# Reading a nanobody's interface with an anti-sigma F factor antagonist

The target is the anti-sigma F factor antagonist from Domibacillus, or possibly one domain of it: MVTMKAEAKGKVLIIRLTGELDHYYSEQVKEFTEQQIDSHQTQHLIWNLSGLPFMDSSGLGVILGRYRQVNEMGGSVTVCGLNTQVKRLFQLSGLFKIMYVDQTEQEALERLEESSCKTQ

The binder begins as this nanobody: DVQLVESGGGLVQAGGSLRLSCAASGFTFSDSYMYWGRQAPGKGREWVSDIFPDGSDTYYASSVKGRFTISRDNAKNTLYLQMNNLKPEDTALYYCVKLGFSGYDATPDVWGQGTQVTVSS

The two are predicted to dock like this:
């Protein structure tokens, strides 16, 4: 079972997952996050996976799909809160080559804030 | 028809050893990342160990590192898990799993039916 929460802060959307993300729940997470990204005109997506002790290849598919969705709009994707086992799955998949990785949600927000400040 | 059939589980006393096997068919085994997962009663699934298609690299969860050894025989299409110094907390249903994600194309992982390992104190 997976629980999903969303929080928008301007053009930044935070998606927090709790539970296990596998093929059984992937469509629900896909549909929820697609709609949240569209509704908020998201430029920067943060996946907070600290509540996710397990994820499989179907879960990676959801993550990649949201990357493609946000990347088409010139945005970015960050993942944070990865445990050792989920981090291994990201390493095997090569997704760290296209996504930012931070330890916490707050670190991700701070990095994104620092990036926007340089345009002043 | 991807099929994964685990065997080698059983009842063993703490400190003992077991060797799990997984017979694979219906896909090109030598091109696939494989892993062992486990699920203890009342708990979530846990990634135990994984191995590259050619066997060149491996990974172990911290709870089993130094005690478990993953290996594969690509000529026999068989995945193995050697489990030494077993502890009661290793009690679980052990699954052989084919990783579905490849080349940024995600398909579901394929799980076997599992083999029960029970470690008594």
């Amino acid at each position: 079972m997976v629980t999903m929460k969303a929080e928008a802060k301007g053009k930044v959307l935070i998606i927090r997952l709790t539970g296990e993300l596998d093929h059984y729940y992937s469509e629900q997470v896909k549909e929820f996050t697609e709609q949240q990204i569209d509704s908020h005109q998201t430029q920067h997506l943060i996946w907070n996976l600290s509540g996710l002790p397990f994820m499989d290849s179907s879960g990676l598919g959801v993550i990649l799909g949201r990357y493609r969705q946000v990347n088409e709009m010139g945005g970015s994707v960050t993942v944070c809160g990865l445990n050792t086992q989920v981090k291994r799955l990201f390493q095997l998949s090569g997704l760290f080559k296209i996504m930012y990785v931070d330890q916490t949600e707050q670190e991700a927000l701070e990095r994104l804030e620092e990036s926007s400040c340089k345009t002043q | 028809d991807v099929q994964l059939v685990e065997s080698g589980g059983g009842l063993v006393q703490a400190g003992g050893s077991l060797r799990l096997s997984c017979a694979a068919s219906g896909f090109t085994f030598s091109d696939s990342y494989m892993y062992w997962g486990r699920q203890a009663p009342g708990k979530g699934r846990e990634w135990v160990s994984d191995i590259f298609p050619d066997g060149s690299d491996t990974y172990y969860a911290s709870s089993v590192k130094g005690r478990f050894t993953i290996s594969r025989d690509n000529a026999k299409n068989t995945l193995y898990l050697q489990m030494n110094n077993l502890k009661p907390e290793d009690t679980a249903l052990y699954y052989c799993v084919k990783l579905g994600f490849s080349g940024y194309d995600a398909t579901p992982d394929v799980w076997g039916q599992g083999t029960q390992v029970t470690v008594s104190s």

The target site combines helical residues, including Ser57, Leu60, Leu64, Arg88, Leu89 and Leu92, with loop residues such as Phe54 and Asp56. All structures and binding outcomes here are computed rather than measured. Numbering runs sequentially along each chain, not by an antibody scheme. Each mutant alters the binding loops (CDR1, CDR2 and CDR3) of the best design so far.

## 1. Positions 100 and 108

The starting design has no reliable pose, so its contacts are unknown. What happens on changing glycine 100 to lysine and proline 108 to isoleucine, both in CDR3?

Predicted affinity is lower. The pose remains uncertain, leaving no contacts to explain why.

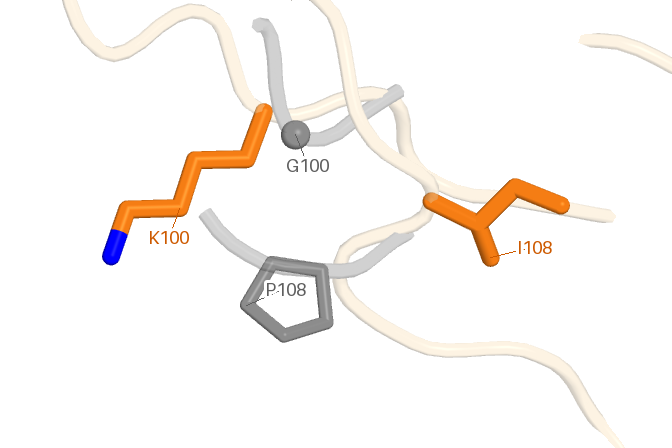
Glycine 100 to lysine and proline 108 to isoleucine are overlaid, old side chains gray and new orange, with target residues (blue elsewhere) too distant to draw. Here and below, any dashes link polar atoms that lie close in one sampled model; the text follows the consensus of the predictions, so the two can differ.

## 2. Positions 31 and 99

What about aspartate 31 to serine in CDR1, with leucine 99 to aspartate in CDR3?

By the model, this mutant is less likely to bind than the start. Neither can be placed reliably, so the cause is unclear.

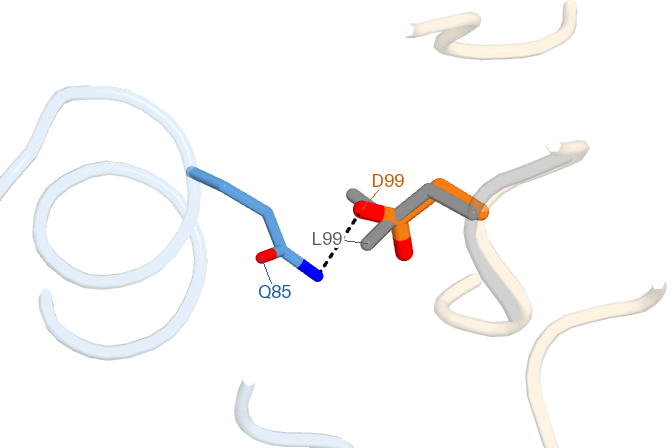
Leucine 99 to aspartate is overlaid near target Gln85.

## 3. Positions 33 and 109

How does the start respond to changing tyrosine 33 to phenylalanine in CDR1 and aspartate 109 to leucine in CDR3?

The mutant is inferior by the score. Both changes remove polar groups, but no dependable pose shows whether that matters.

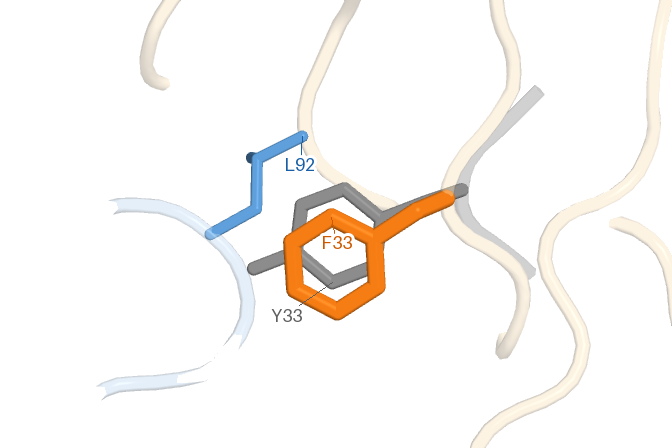
Tyrosine 33 to phenylalanine appears beside target Leu92.

## 4. Positions 106 and 109

What follows from alanine 106 to phenylalanine and aspartate 109 to serine, both in CDR3?

Predicted affinity is far higher, and both changes carry forward. A credible pose emerges, with Phe106 against target Leu60, Gly61, Leu64, Ser93 and Leu95, and Ser109 hydrogen-bonding to target Ser57. The ring probably fills a greasy hollow left by the small glycine among leucines, though neither change is tested alone.

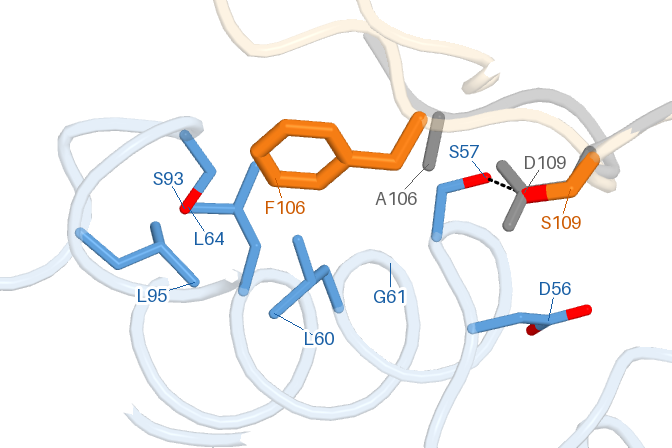
Alanine 106 to phenylalanine and aspartate 109 to serine face target Ser57, Leu60, Gly61, Leu64 and Leu95.

## 5. Positions 52, 59 and 100

In CDR2, Phe52 rests on target Leu92 and Tyr59 on target Arg88, while the backbone of binder Gly100 hydrogen-bonds to target Ser57. What comes of phenylalanine 52 to histidine, tyrosine 59 to phenylalanine and glycine 100 to glutamate?

Together they are predicted to destabilize the complex greatly. Phe59 touches target Thr84, Gln85 and Arg88, but His52 and Glu100 make no lasting contact. Binder Phe101 and Pro108 also lose target Ser57 and Ser58, respectively, suggesting that CDR3 shifts.

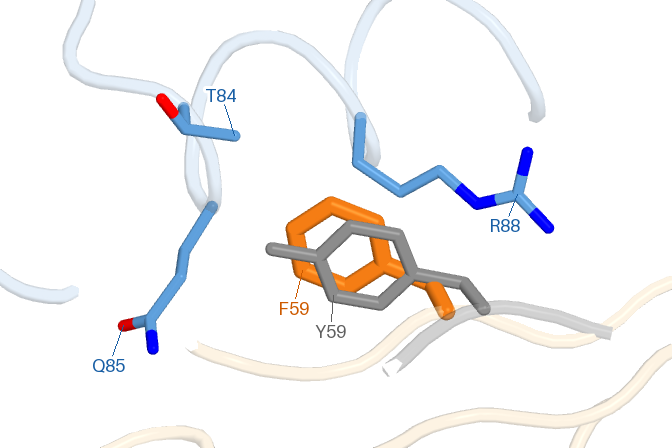
Tyrosine 59 to phenylalanine is shown with target Thr84, Gln85 and Arg88.

## 6. Positions 52 and 103

Binder Phe52 touches target Leu92, whereas Gly103 in CDR3 has no regular partner. How do phenylalanine 52 to tryptophan and glycine 103 to asparagine fare?

The mutant is far inferior by the score, and its pose is uncertain. The larger ring may crowd the interface, or the loop may need glycine's flexibility.

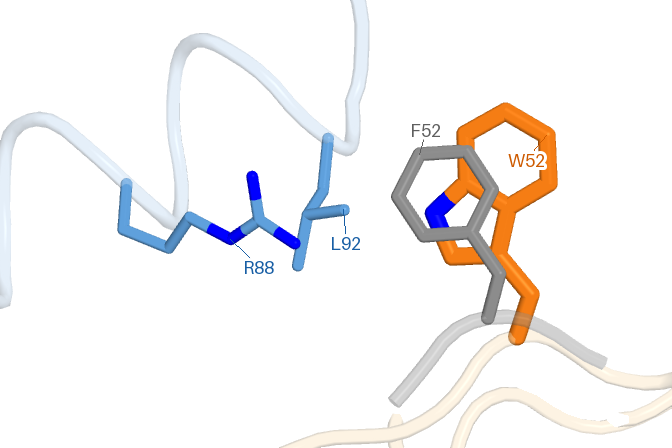
Phenylalanine 52 to tryptophan appears near target Arg88 and Leu92.

## 7. Positions 50 and 101

Asp50 in CDR2 forms a salt bridge with target Arg88, and Phe101 in CDR3 nestles among target Ser57, Leu60, Leu89, Leu92 and Ser93. What do aspartate 50 to glutamate and phenylalanine 101 to leucine do?

They lower predicted affinity. Glu50 keeps the bridge, but Leu101 reaches only target Leu92 and Ser93. Binder Trp47 loses target Leu89 while gaining contact with Phe54 and hydrogen bonds to Met55 and Gln85. Thinner coverage of the target's leucines is a plausible cause.

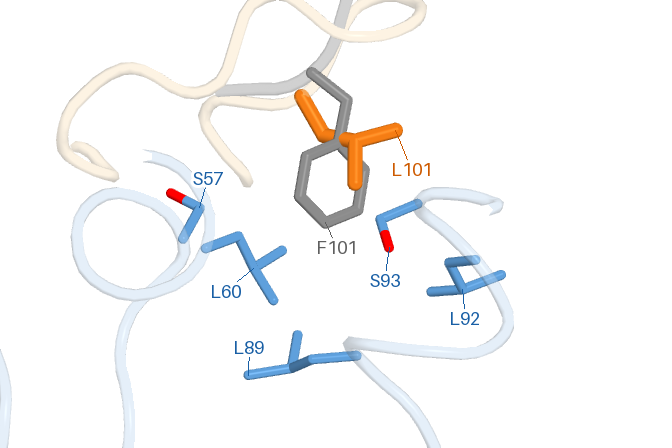
Phenylalanine 101 to leucine sits among target Ser57, Leu60, Leu89, Leu92 and Ser93.

## 8. Positions 57 and 106

The binder's Asp57, in CDR2, has no stable contact, while its Phe106 covers the patch around target Gly61. What results from aspartate 57 to tryptophan and phenylalanine 106 to tyrosine?

Binding is less likely, by the model, and the pose differs. Trp57 meets target Ser57 and Leu60, while Tyr106 touches target Gly74 and hydrogen-bonds to the backbone of Asn71. The hydroxyl may suit the greasy patch poorly, or the tryptophan may compete for it.

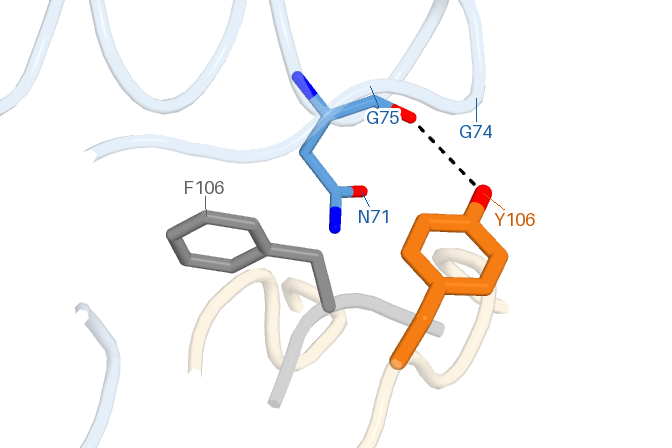
Phenylalanine 106 to tyrosine is overlaid in the new pose near target Asn71, Gly74 and Gly75.

## 9. Positions 52, 59 and 108

Binder Phe52 contacts target Leu92, Tyr59 meets target Arg88, and Pro108 lies against target His23 and Ser58. What is the effect of phenylalanine 52 to glycine, tyrosine 59 to leucine and proline 108 to leucine?

Predicted affinity falls sharply, with no trustworthy pose. Losing two aromatic rings and a rigid proline could cost both packing and loop shape.

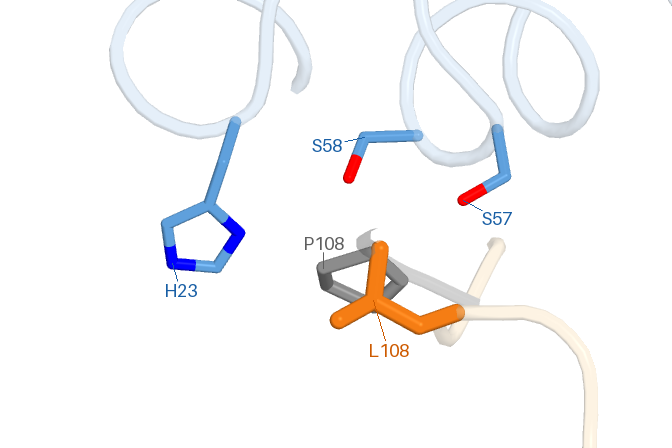
Proline 108 to leucine appears with target His23, Ser57 and Ser58.

## 10. Positions 33 and 99

Binder Tyr33 leans on target Leu92, and Leu99 grazes target Ser57, Leu89 and Leu92. How do tyrosine 33 to isoleucine and leucine 99 to phenylalanine affect the design?

By the model, it is far less likely to bind and cannot be placed reliably. Isoleucine may lack the reach, or phenylalanine may lack room.

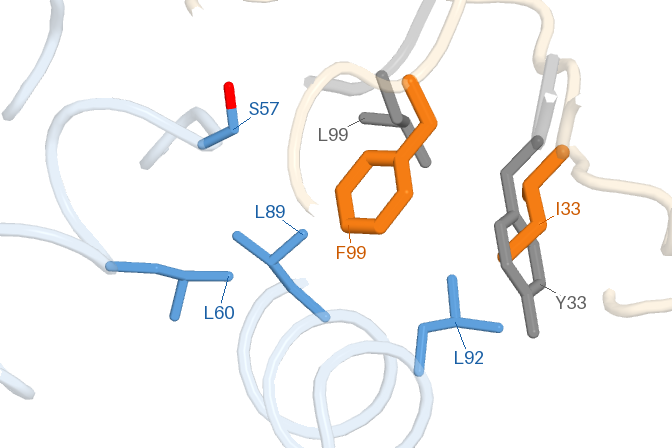
Tyrosine 33 to isoleucine and leucine 99 to phenylalanine face target Ser57, Leu60, Leu89 and Leu92.

## 11. Positions 33, 103 and 109

Binder Tyr33 touches target Leu92, Gly103 lacks a consistent partner, and Ser109 hydrogen-bonds to target Ser57. What about tyrosine 33 to phenylalanine, glycine 103 to threonine and serine 109 to lysine?

The score rates this mutant far inferior, and its pose is unresolved. Long lysine may fail to replace serine's close hydrogen bonding, though either other change could contribute.

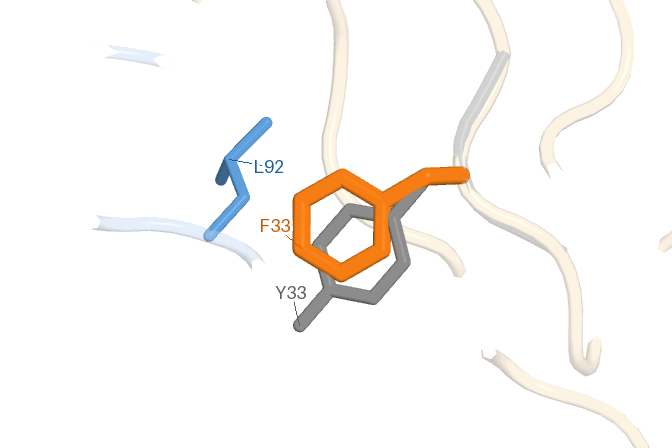
Tyrosine 33 to phenylalanine is laid onto the earlier pose beside target Leu92.

## 12. Positions 100, 106 and 109

Binder Gly100 and Ser109 both hydrogen-bond to target Ser57, and Phe106 covers the target's leucine patch. What follows from glycine 100 to asparagine, phenylalanine 106 to threonine and serine 109 to histidine?

Strong destabilization is predicted, with no clear pose. Small, polar threonine probably cannot cover the patch, and the hydrogen bonds may suffer too.

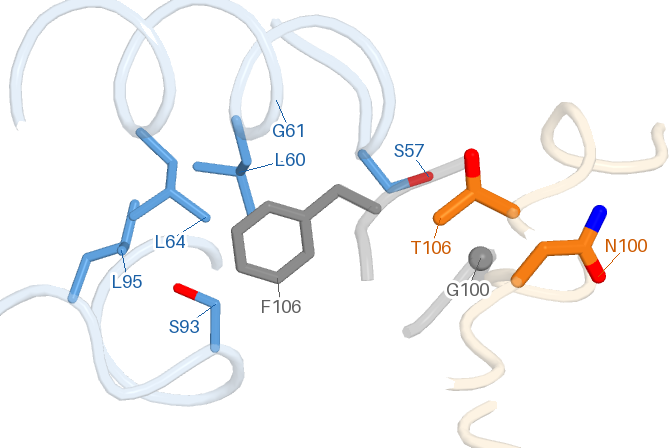
Glycine 100 to asparagine and phenylalanine 106 to threonine are overlaid near target Ser57, Leu60, Leu64 and Leu95.

## 13. Positions 33 and 108

Binder Tyr33 rests on target Leu92, and Pro108 on target His23 and Ser58. How do tyrosine 33 to methionine and proline 108 to methionine compare?

Modelled affinity is much lower, and placement is doubtful. Flexible chains may be poor substitutes for rings that hold their shape.

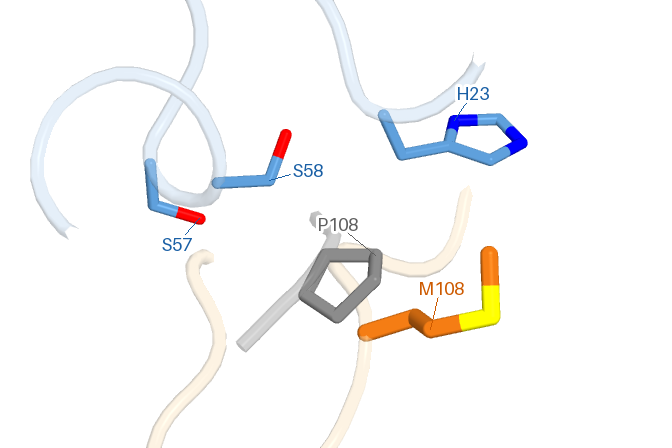
Proline 108 to methionine is laid onto the earlier pose near target His23, Ser57 and Ser58.

## 14. Positions 101 and 108

Binder Phe101 spans target Leu60, Leu89 and Leu92, while Pro108 meets target His23 and Ser58. What happens with phenylalanine 101 to tryptophan and proline 108 to asparagine?

The model finds binding far less likely and offers no firm pose. Tryptophan might overfill the space, or asparagine might loosen CDR3.

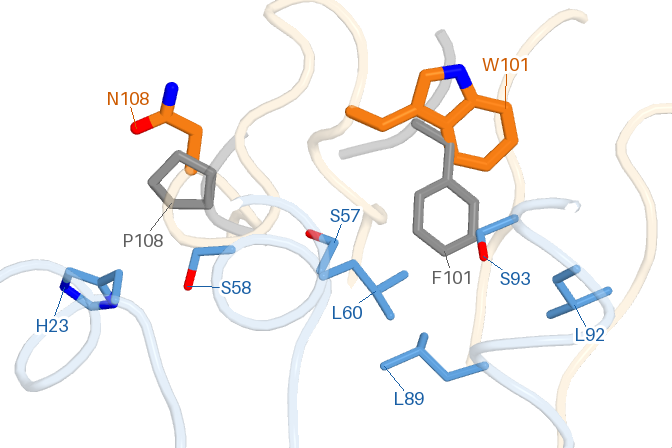
Phenylalanine 101 to tryptophan and proline 108 to asparagine are overlaid near target His23, Ser58, Leu60, Leu89 and Leu92.

## 15. Positions 50 and 57

Binder Asp50 pairs with target Arg88, whereas binder Asp57 has no lasting contact. What do aspartate 50 to proline and aspartate 57 to leucine bring?

They are predicted to destabilize the complex severely, leaving the pose uncertain. Proline cannot form the salt bridge and may also distort the backbone.

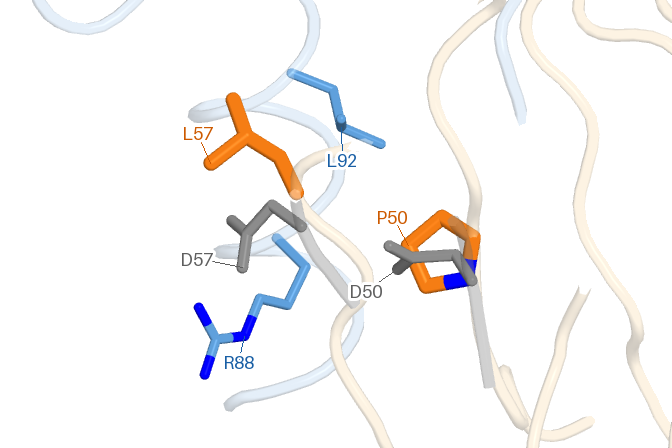
Aspartate 50 to proline and aspartate 57 to leucine appear with target Arg88 and Leu92.

## 16. Positions 52 and 99

Binder Phe52 lies on target Leu92, and Leu99 brushes target Ser57, Leu89 and Leu92. Where do phenylalanine 52 to leucine and leucine 99 to valine lead?

Predicted affinity is about the same, so the mutant is not kept. Leu52 only skims target Leu92, Val99 skims target Ser57 and Leu89, and binder Tyr104 loses its packing against target Gly94. These smaller hydrophobic side chains seem tolerated together.

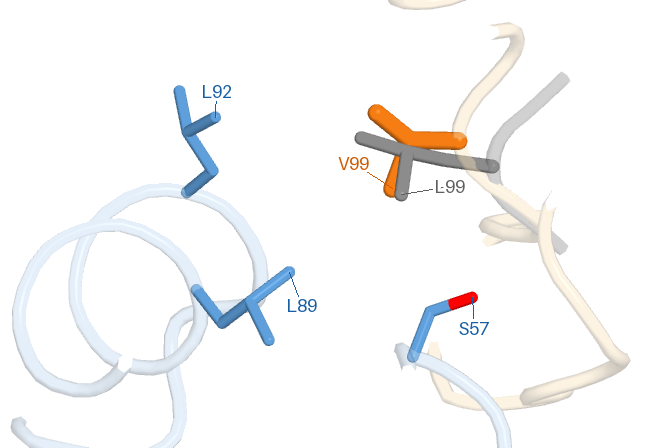
Leucine 99 to valine is shown with target Ser57, Leu89 and Leu92.

## 17. Positions 34, 52 and 109

Met34 in CDR1 makes no regular contact, binder Phe52 touches target Leu92, and Ser109 hydrogen-bonds to target Ser57. What comes of methionine 34 to leucine, phenylalanine 52 to leucine and serine 109 to aspartate?

This mutant is superior by the score and becomes the best design so far. Leu34 has no consistent target partner, and Leu52 grazes target Leu92. Asp109, the starting residue restored, lies against target Asp56 and Ser57, hydrogen-bonding to the former through its own backbone and to the latter's backbone and side chain.

Binder Leu99 settles onto target Leu89, while Gly100 and Thr107 lose hydrogen bonds to target Ser57, and Tyr104 loses packing against target Gly94. The new contacts may outweigh these losses and the repulsion between the aspartates, but no single change can be credited.

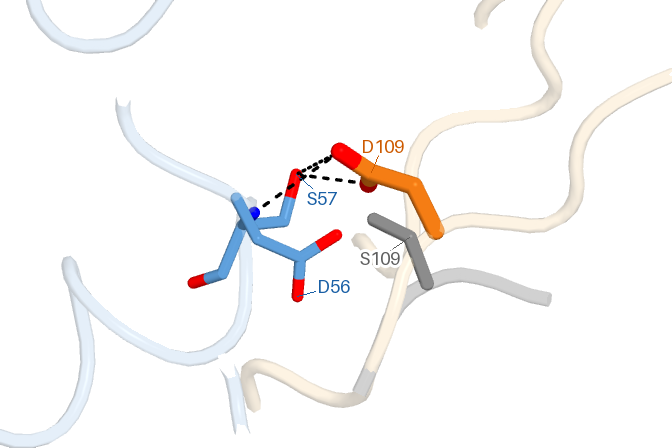
Serine 109 to aspartate appears beside target Asp56 and Ser57.

## 18. Positions 52, 99 and 101

Binder Leu52 skims target Leu92, Leu99 rests on target Leu89, and Phe101 spans target Leu60, Leu89 and Leu92. How do leucine 52 to valine, leucine 99 to glycine and phenylalanine 101 to asparagine fare?

Predicted affinity is far lower, with no dependable pose. The changes probably strip away too much hydrophobic surface facing the target's leucines.

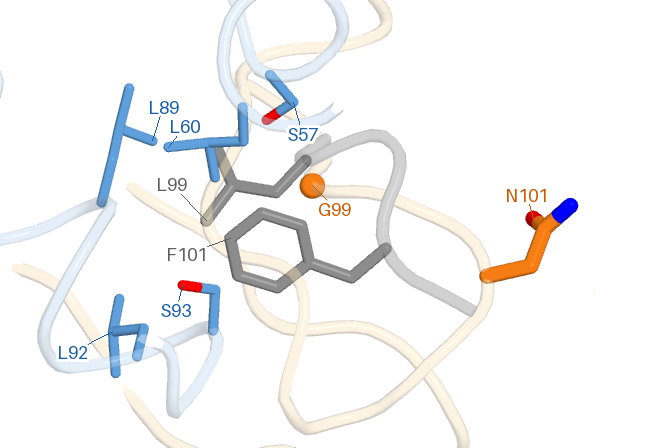
Leucine 99 to glycine and phenylalanine 101 to asparagine are overlaid near target Leu60, Leu89 and Leu92.

## What the predictions favor

The best design overall is mutant 17: DVQLVESGGGLVQAGGSLRLSCAASGFTFSDSYLYWGRQAPGKGREWVSDILPDGSDTYYASSVKGRFTISRDNAKNTLYLQMNNLKPEDTALYYCVKLGFSGYDFTPDVWGQGTQVTVSS

It differs from the start by Leu34, Leu52 and Phe106, is far superior by the score, and has a confidently modelled interface.

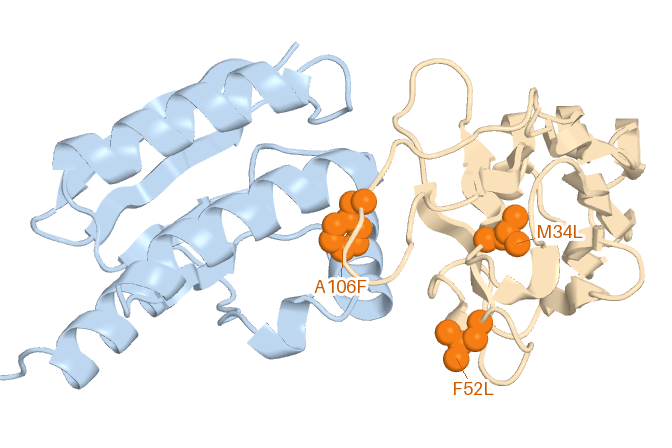
The final complex shows the target in pale blue, the binder in pale orange and side chains that differ from the start as orange spheres.

The predictions favor phenylalanines at binder positions 101 and 106 against the target's leucine-rich helices, supported by binder Tyr33, Trp47, Leu99 and Tyr104. Position 52 accepts phenylalanine or leucine.

Around this core, they favor an acid at 50 and tyrosine at 59 facing target Arg88, proline at 108 against target His23 and Ser58, and aspartate or serine at 109 hydrogen-bonding to target Ser57. In the binder's framework, Arg45 pairs with target Glu20 and joins Trp111 against target Phe54.

They disfavor mutants that replace either core phenylalanine, Tyr33, Pro108 or the glycines at 100 and 103. Because those changes always come with others, each warning is an inference from combinations.